The target is a glutaredoxin domain-containing protein from Flavobacteriaceae.

Target sequence: MKKSTAIILFLMLCLGQQLSAQQNQSKTTPVSEKKVMIVYGSDECHHCTDTKKYLKENNIEFVFYDIDKNQEALKEMLFKLKNANISLNNLSIPVIDKQGVIFTNDIPFEAFLKKLN

Starting nanobody, numbered sequentially along its chain: EVQLVESGGGVVQPGGSLRLSCAASGFAVSKVTMYWYRQAAGIERELIAAILRSGSTFYVDSVKGRFTISRDNSENTMYLQMNSLRAEDTGLYYCARINGGSGGSSDEEADKFSWGQGTLVTVSS

Predicted complex (target, then binder):
Amino acid sequence: MKKSTAIILFLMLCLGQQLSAQQNQSKTTPVSEKKVMIVYGSDECHHCTDTKKYLKENNIEFVFYDIDKNQEALKEMLFKLKNANISLNNLSIPVIDKQGVIFTNDIPFEAFLKKLN
Amino acid sequence: EVQLVESGGGVVQPGGSLRLSCAASGFAVSKVTMYWYRQAAGIERELIAAILRSGSTFYVDSVKGRFTISRDNSENTMYLQMNSLRAEDTGLYYCARINGGSGGSSDEEADKFSWGQGTLVTVSS
């Protein structure tokens, strides 16, 4: 029997709810999405250069977009700042997207660098 | 060192036109993104337009199609041509760049905006 059949059906009923959750869980990859840090800045910005140096020295993977050369990067940065309710009135660069957390270089630079870890 | 001087503001009727200028010194306008902001009384300054190093332009929806940003690199000057002006365009207009810590700024002023003093635009009905 059919014990195996009954156990499978019972487990399928309980696991049916858990299998739906497990199916959703098997699609969740919290750290494994490997979203790299995005740095919006400029080659004319020495804090932007120092930020890239800090990230490289600490083996933190990142992508740099130059908002002075790349219109789409500028638009994307501005959109992210607006959605994060960060005022554009005194915008500071670099602007960081750390796995969806948006922040700017608006505190003492050494403290800003520590937020990148 | 870095200086920005806006001019060209004035009083104009609705539907009128003005051309604002932003004369820059201490840096080349062609090397960085330049911005236009405006401030109506009692509210925060708002970004309205930008011109990138490449010459590409960005506008917020409220001014798109009415305002045109441009620059003359030989005169080191940025412009804002404003057409079809409305009462809601009344305000103090600023040009700006983001400091990058180069160009003689102190470390305390690095990454702050450099602003001009502004030029007043009044659209009177």
């Amino acid at each position: 029997m059919k014990k195996s059949t009954a156990i499978i059906l019972f487990l399928m009923l309980c696991l049916g709810q858990q299998l739906s959750a497990q199916q959703n869980q098997s699609k969740t990859t919290p750290v494994s999405e490997k979203k790299v840090m995005i740095v919006y800045g400029s080659d004319e910005c020495h804090h932007c250069t120092d930020t890239k140096k800090y990230l490289k020295e600490n083996n933190i993977e990142f992508v740099f977009y130059d908002i002075d050369k790349n219109q789409e990067a500028l638009k994307e940065m501005l959109f992210k700042l607006k959605n994060a309710n960060i005022s554009l009135n005194n915008l500071s660069i670099p602007v960081i997207d750390k796995q969806g957390v948006i922040f700017t270089n608006d505190i003492p630079f050494e403290a800003f660098l520590k937020k990148l870890n | 060192e870095v200086q920005l001087v806006e001019s060209g503001g004035g009083v104009v009727q609705p539907g009128g036109s003005l051309r604002l200028s932003c004369a820059a010194s201490g840096f080349a306008v062609s090397k960085v993104t330049m911005y236009w902001y405006r401030q109506a009384a009692g509210i925060e300054r708002e970004l309205i337009a930008a011109i990138l190093r490449s010459g590409s332009t960005f506008y917020v929806d409220s001014v798109k199609g009415r305002f045109t940003i441009s620059r003359d690199n030989s005169e080191n000057t940025m412009y804002l041509q404003m057409n079809s002006l409305r009462a809601e365009d009344t305000g103090l207009y600023y040009c700006a760049r983001i400091n990058g810590g180069s160009g003689g700024s102190s470390d305390e002023e690095a990454d702050k905006f450099s602003w001009g003093q502004g030029t007043l635009v009044t659209v009177s009905s």

All structures and outcomes here are computed predictions that have not been tested by experiment.

The starting design is the first reference. In its CDR2 loop, Thr57 makes a backbone hydrogen bond to target Gln71. Does the Thr57 to Asn variant lose affinity for the target?

No, predicted affinity is preserved, and the reference stays. Asn57 makes the same bond, although binder Arg45 loses its hydrogen bond to target Asn89. A contact made through the backbone probably depends little on the side chain.

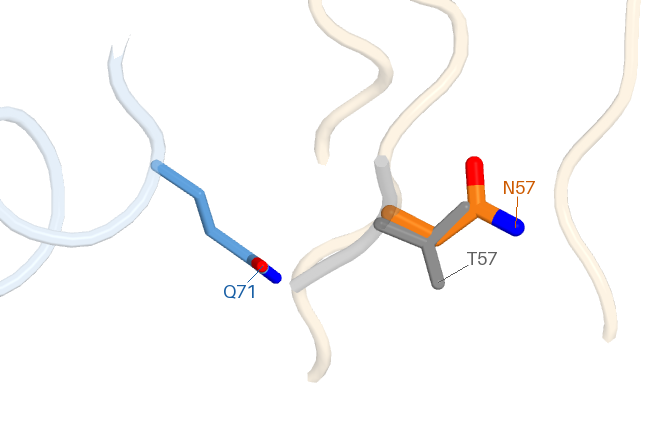
Thr57 to Asn beside target Gln71, with the old side chain gray, the new one orange and the target blue. The close-ups each come from a single predicted structure, whose polar contacts are dashed; the description keeps to bonds found in a majority of the models.

Binder Val32, in CDR1, only grazes target Glu44 and Asp68. Is Val32 to Ser predicted to strengthen or weaken binding?

It is predicted to weaken it. Ser32 has no lasting contact, and among other shifts, its neighbour Thr33 loses a hydrogen bond to the backbone of target Ile67. A new salt bridge from binder Arg53 to target Glu44 does not compensate. Valine may matter mainly for holding the loop in shape.

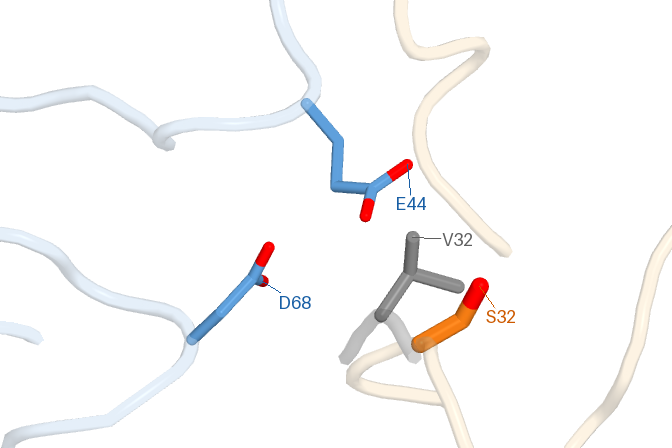
Val32 to Ser, with target Glu44 and Asp68.

Would the binder hold on more firmly with Val32 to Glu, at that same lightly touching position?

No, less firmly in the prediction, which yields no reliable bound arrangement. A negative charge near target Glu44 and Asp68 is plausibly repelled, though the serine result suggests that losing valine is itself a cost.

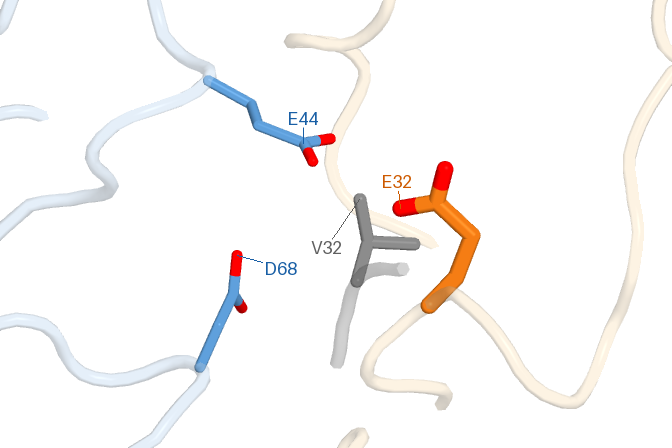
Val32 to Glu, with target Glu44 and Asp68.

Next along CDR1, Thr33 hydrogen-bonds to the backbone of target Ile67, and to target Asp68 through both its side chain and its backbone. Is binding impaired by Thr33 to Ile?

Yes, predicted binding is impaired. Ile33 rests against both target residues but bonds to neither. Isoleucine branches like threonine but has no hydroxyl, which likely leaves these polar groups without a partner.

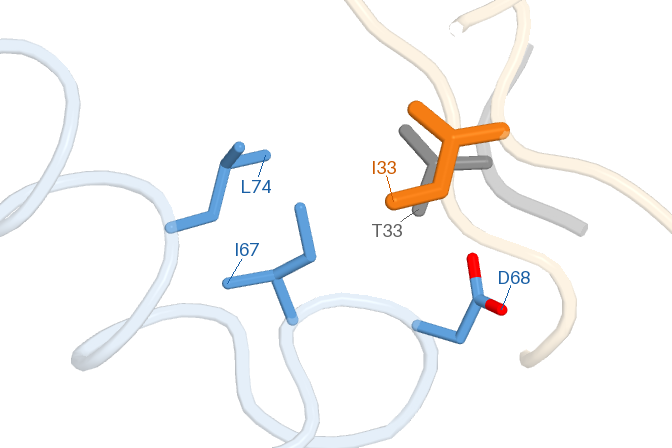
Thr33 to Ile, with target Ile67, Asp68 and Leu74.

Valine is closer in size to the threonine that bonds to target Ile67 and Asp68. Does the Thr33 to Val variant lose affinity?

Yes, predicted affinity is lost. Val33 touches target Asp68, but the hydrogen bonds are gone. Because this mutation essentially swaps a hydroxyl for a methyl, it points to the hydroxyl as the important feature.

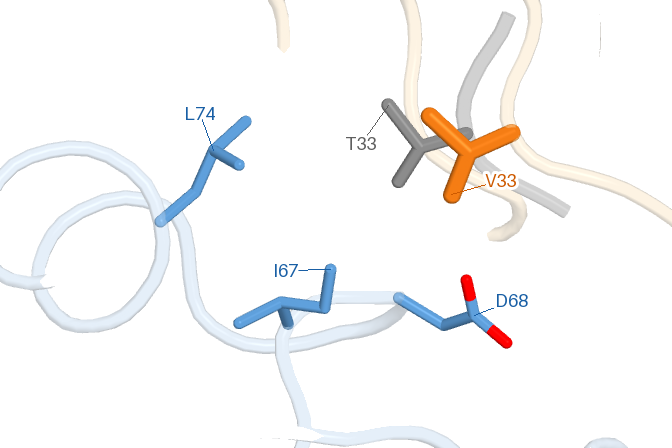
Thr33 to Val, with target Ile67, Asp68 and Leu74.

In the binder's CDR3, Gly100 forms a backbone-to-backbone hydrogen bond with target His46. Is Gly100 to Asn predicted to strengthen or weaken binding?

Neither; predicted binding stays about the same, and glycine is retained. Asn100 loses that bond and only brushes target Glu44 and His46. Gains elsewhere may offset this: binder Arg53 forms a salt bridge with target Glu44, and binder Trp115 bonds to the backbone of target Asn89.

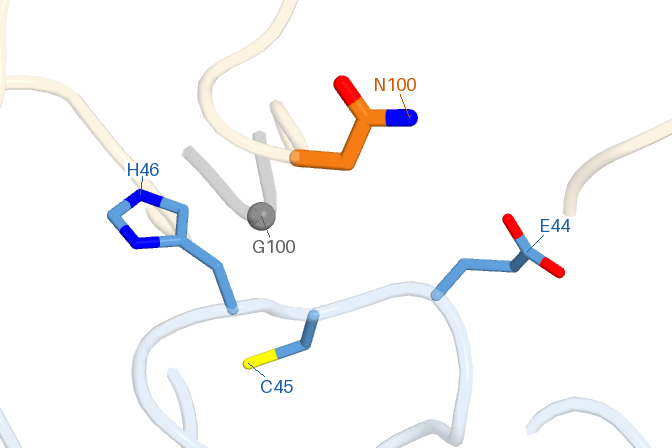
Gly100 to Asn, with target Glu44, Cys45 and His46.

Further along CDR3, Asp111 lies against target His47 and hydrogen-bonds to it and to target Asn105. Would Asp111 to Gly make the binder hold on more firmly?

Yes, more firmly as modelled, and this variant becomes the reference. The Gly111 backbone bonds to target Ser92 and to the backbone of target Ile93. The backbones of binder Asp107 and Ala110 now bond to target His47, and binder Arg53 pairs with target Glu44. Glycine's small size and flexibility probably let the loop settle where its main chain can reach the target.

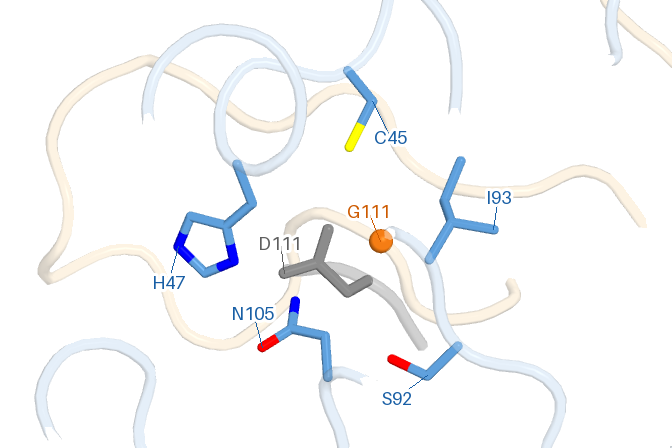
Asp111 to Gly, with target Cys45, His47, Ser92, Ile93 and Asn105.

Besides that salt bridge to target Glu44, Arg53 in CDR2 rests on target Asp68, shares a backbone hydrogen bond with it, and sits near the like charge of target Lys69. What is the expected effect of Arg53 to His?

It is expected to have essentially no effect, so the reference stays. His53 lies against target Asp68 and Lys69, without the salt bridge or the backbone bond. Relief from charge repulsion may balance those losses.

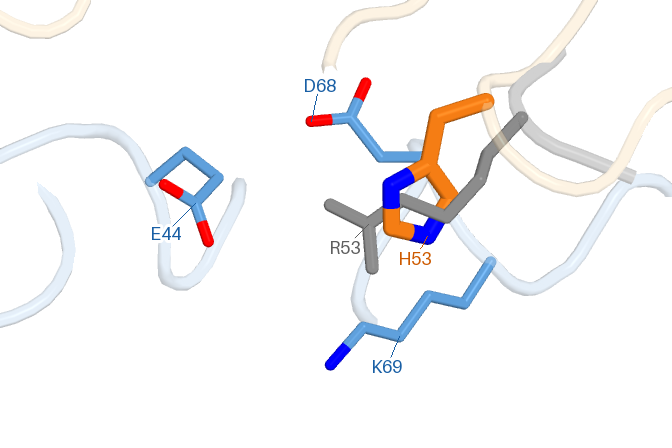
Arg53 to His, with target Glu44, Asp68 and Lys69.

Binder Phe113, in CDR3, makes a hydrophobic contact with target Leu91. Is binding impaired by Phe113 to Leu?

Not at all; predicted binding is enhanced, and Leu113 joins Gly111 in the reference. Leucine touches the same target residue, so the contacts do not explain the gain. A smaller, nonaromatic side chain may simply fit more comfortably.

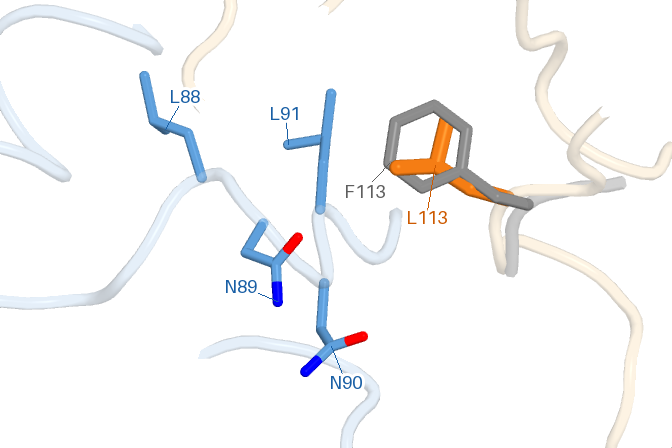
Phe113 to Leu, with target Leu88, Asn89, Asn90 and Leu91.

Back in CDR2, Phe58 leans on target Lys75 and Leu78, both in a helix. Does the Phe58 to Tyr variant lose affinity?

No, computed affinity is preserved, and the reference keeps phenylalanine. Tyr58 has the same partners, while binder Arg45 loses its bond to target Asn89. The shared aromatic ring seems to do the work, with little added by the hydroxyl.

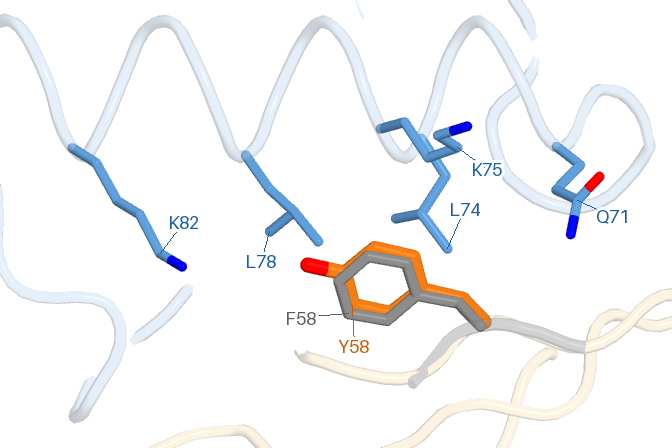
Phe58 to Tyr, with target Gln71, Leu74, Lys75, Leu78 and Lys82.

Binder Ser105, in CDR3, touches target Phe109. Is Ser105 to Tyr predicted to strengthen or weaken binding?

Neither; predicted binding is about the same, and the mutation is not carried forward. Tyr105 still meets target Phe109 and also reaches target Asp50, Glu110 and Leu113. A wider footprint need not help, perhaps because covering charged groups costs about as much as the packing returns.

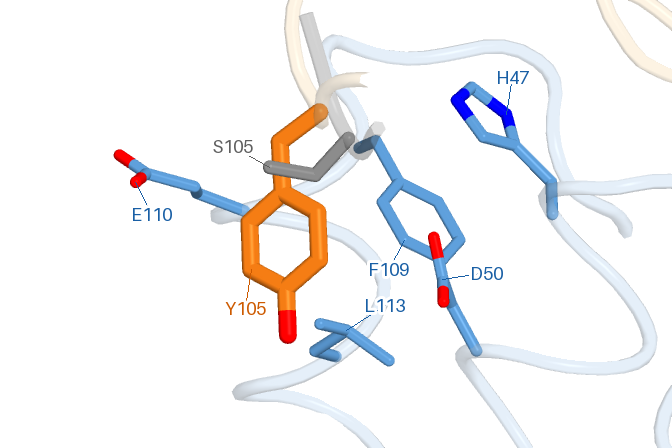
Ser105 to Tyr, with target His47, Asp50, Phe109, Glu110 and Leu113.

In the same loop, Asp107 bonds through its backbone to target His47. With Asp107 to Leu, would the binder hold on more firmly?

No, it is predicted to hold about as firmly as before, and the reference is unchanged. Leu107 keeps the backbone bond and adds contact with target His46, while binder Leu47 loses contact with target Leu88. The useful interaction here appears to be one that either residue's main chain can supply.

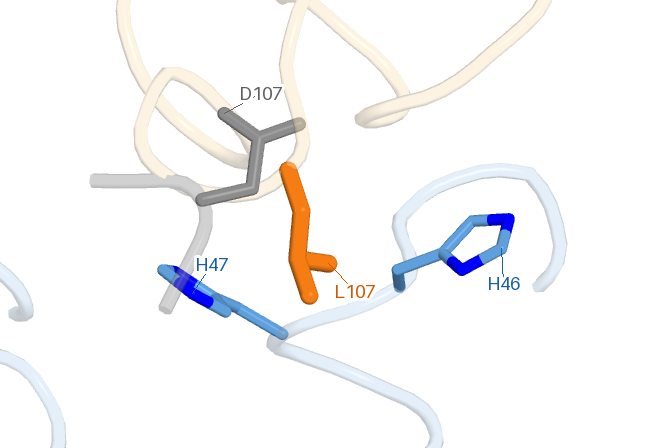
Asp107 to Leu, with target His46 and His47.

The next binder residue, Glu108, lies against target Pro108 and hydrogen-bonds to the backbone of target Phe109. What is the expected effect of Glu108 to Leu?

No appreciable effect is expected, and glutamate stays. Leu108 makes no persistent contact with the target, which suggests that the glutamate's interactions contribute little overall.

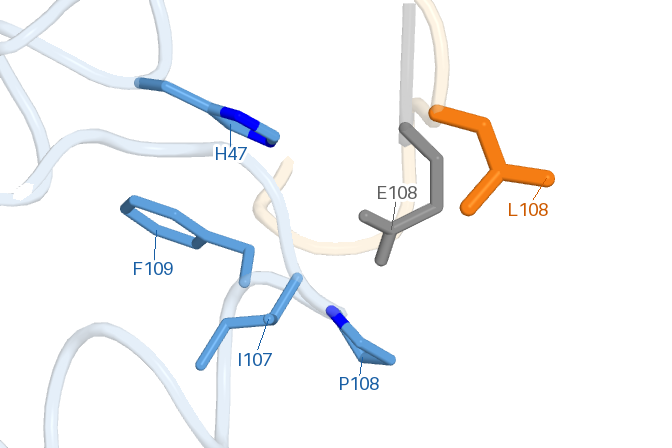
Glu108 to Leu, with target His47, Ile107, Pro108 and Phe109.

In the current reference, Thr33 of CDR1 bonds to target Asp68 through its side chain and backbone. Is binding impaired by Thr33 to Lys?

Yes, predicted binding is severely impaired. The complex is too uncertain for new contacts to be read from it. Lysine might seem a natural partner for aspartate, but like isoleucine and valine it lacks the short-reaching hydroxyl, and its length may also crowd the site.

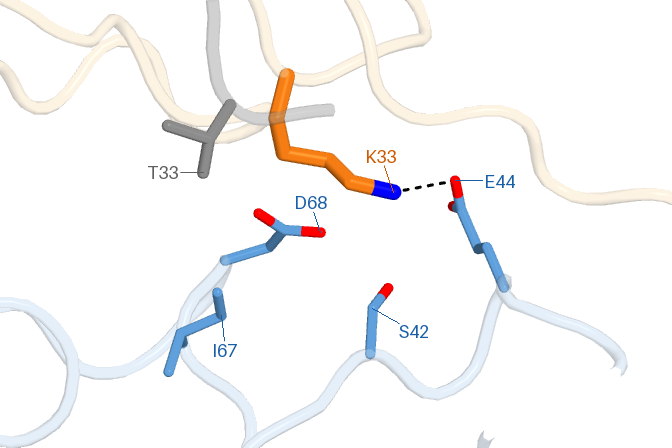
Thr33 to Lys, with target Ser42, Glu44, Ile67 and Asp68.

Binder Arg53 still forms its salt bridge with target Glu44, along with its packing and backbone bond to target Asp68. Does the Arg53 to Ala variant lose affinity?

No, it gains predicted affinity and becomes the reference. Ala53 gives up the salt bridge but keeps the interactions with target Asp68. Around it, binder Ser54 gains a backbone bond with target Asp68, binder Val32 settles against target Glu44, and binder Thr33 regains its bond to the backbone of target Ile67. A small side chain probably lets CDR1 and CDR2 seat more closely. That would also explain why histidine, which is bulkier and loses the backbone bond, brings no gain.

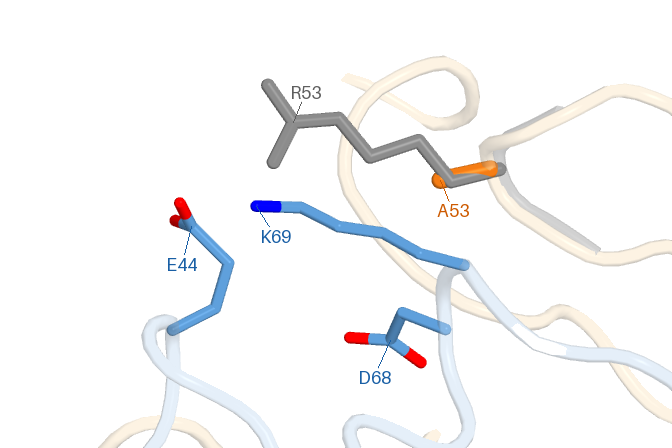
Arg53 to Ala, with target Glu44, Asp68 and Lys69.

The best design of the series carries Arg53 to Ala, Asp111 to Gly and Phe113 to Leu. Its predicted binding ranks far above that of the start, and its interface is modelled with confidence.

Final sequence: EVQLVESGGGVVQPGGSLRLSCAASGFAVSKVTMYWYRQAAGIERELIAAILASGSTFYVDSVKGRFTISRDNSENTMYLQMNSLRAEDTGLYYCARINGGSGGSSDEEAGKLSWGQGTLVTVSS

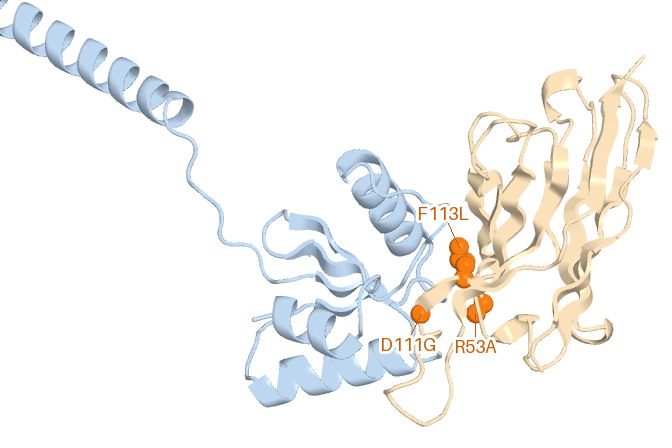
The whole final complex, with the target pale blue, the binder pale orange and the side chains that differ from the start shown as orange spheres.

Against this target, the predictions favor a binder that brings its backbone close to the surface. One centre of the interface is target Asp68, held by binder Thr33 and the backbones of Ala53 and Ser54. Here the preferred residues are threonine at binder position 33 for its hydroxyl, valine at 32 and a small side chain at 53. The other centre is CDR3, where glycine at 111 accompanies backbone bonds to target His47 and Ile93.

Hydrophobic contacts complete the modelled interface. Binder Tyr35, Ile98 and Leu113 gather around target Leu91, with leucine favored over phenylalanine at 113, and either phenylalanine or tyrosine at binder position 58 covers target Lys75 and Leu78. Framework Tyr37 and Leu47 meet target Leu88, though no variant tests them.

The predictions argue against serine or glutamate at binder position 32, and against isoleucine, valine and especially lysine at 33. Binder positions 57, 100, 105, 107 and 108 tolerate the mutations tried without benefit, so close fit and well-placed hydrogen bonds appear to count for more than added bulk.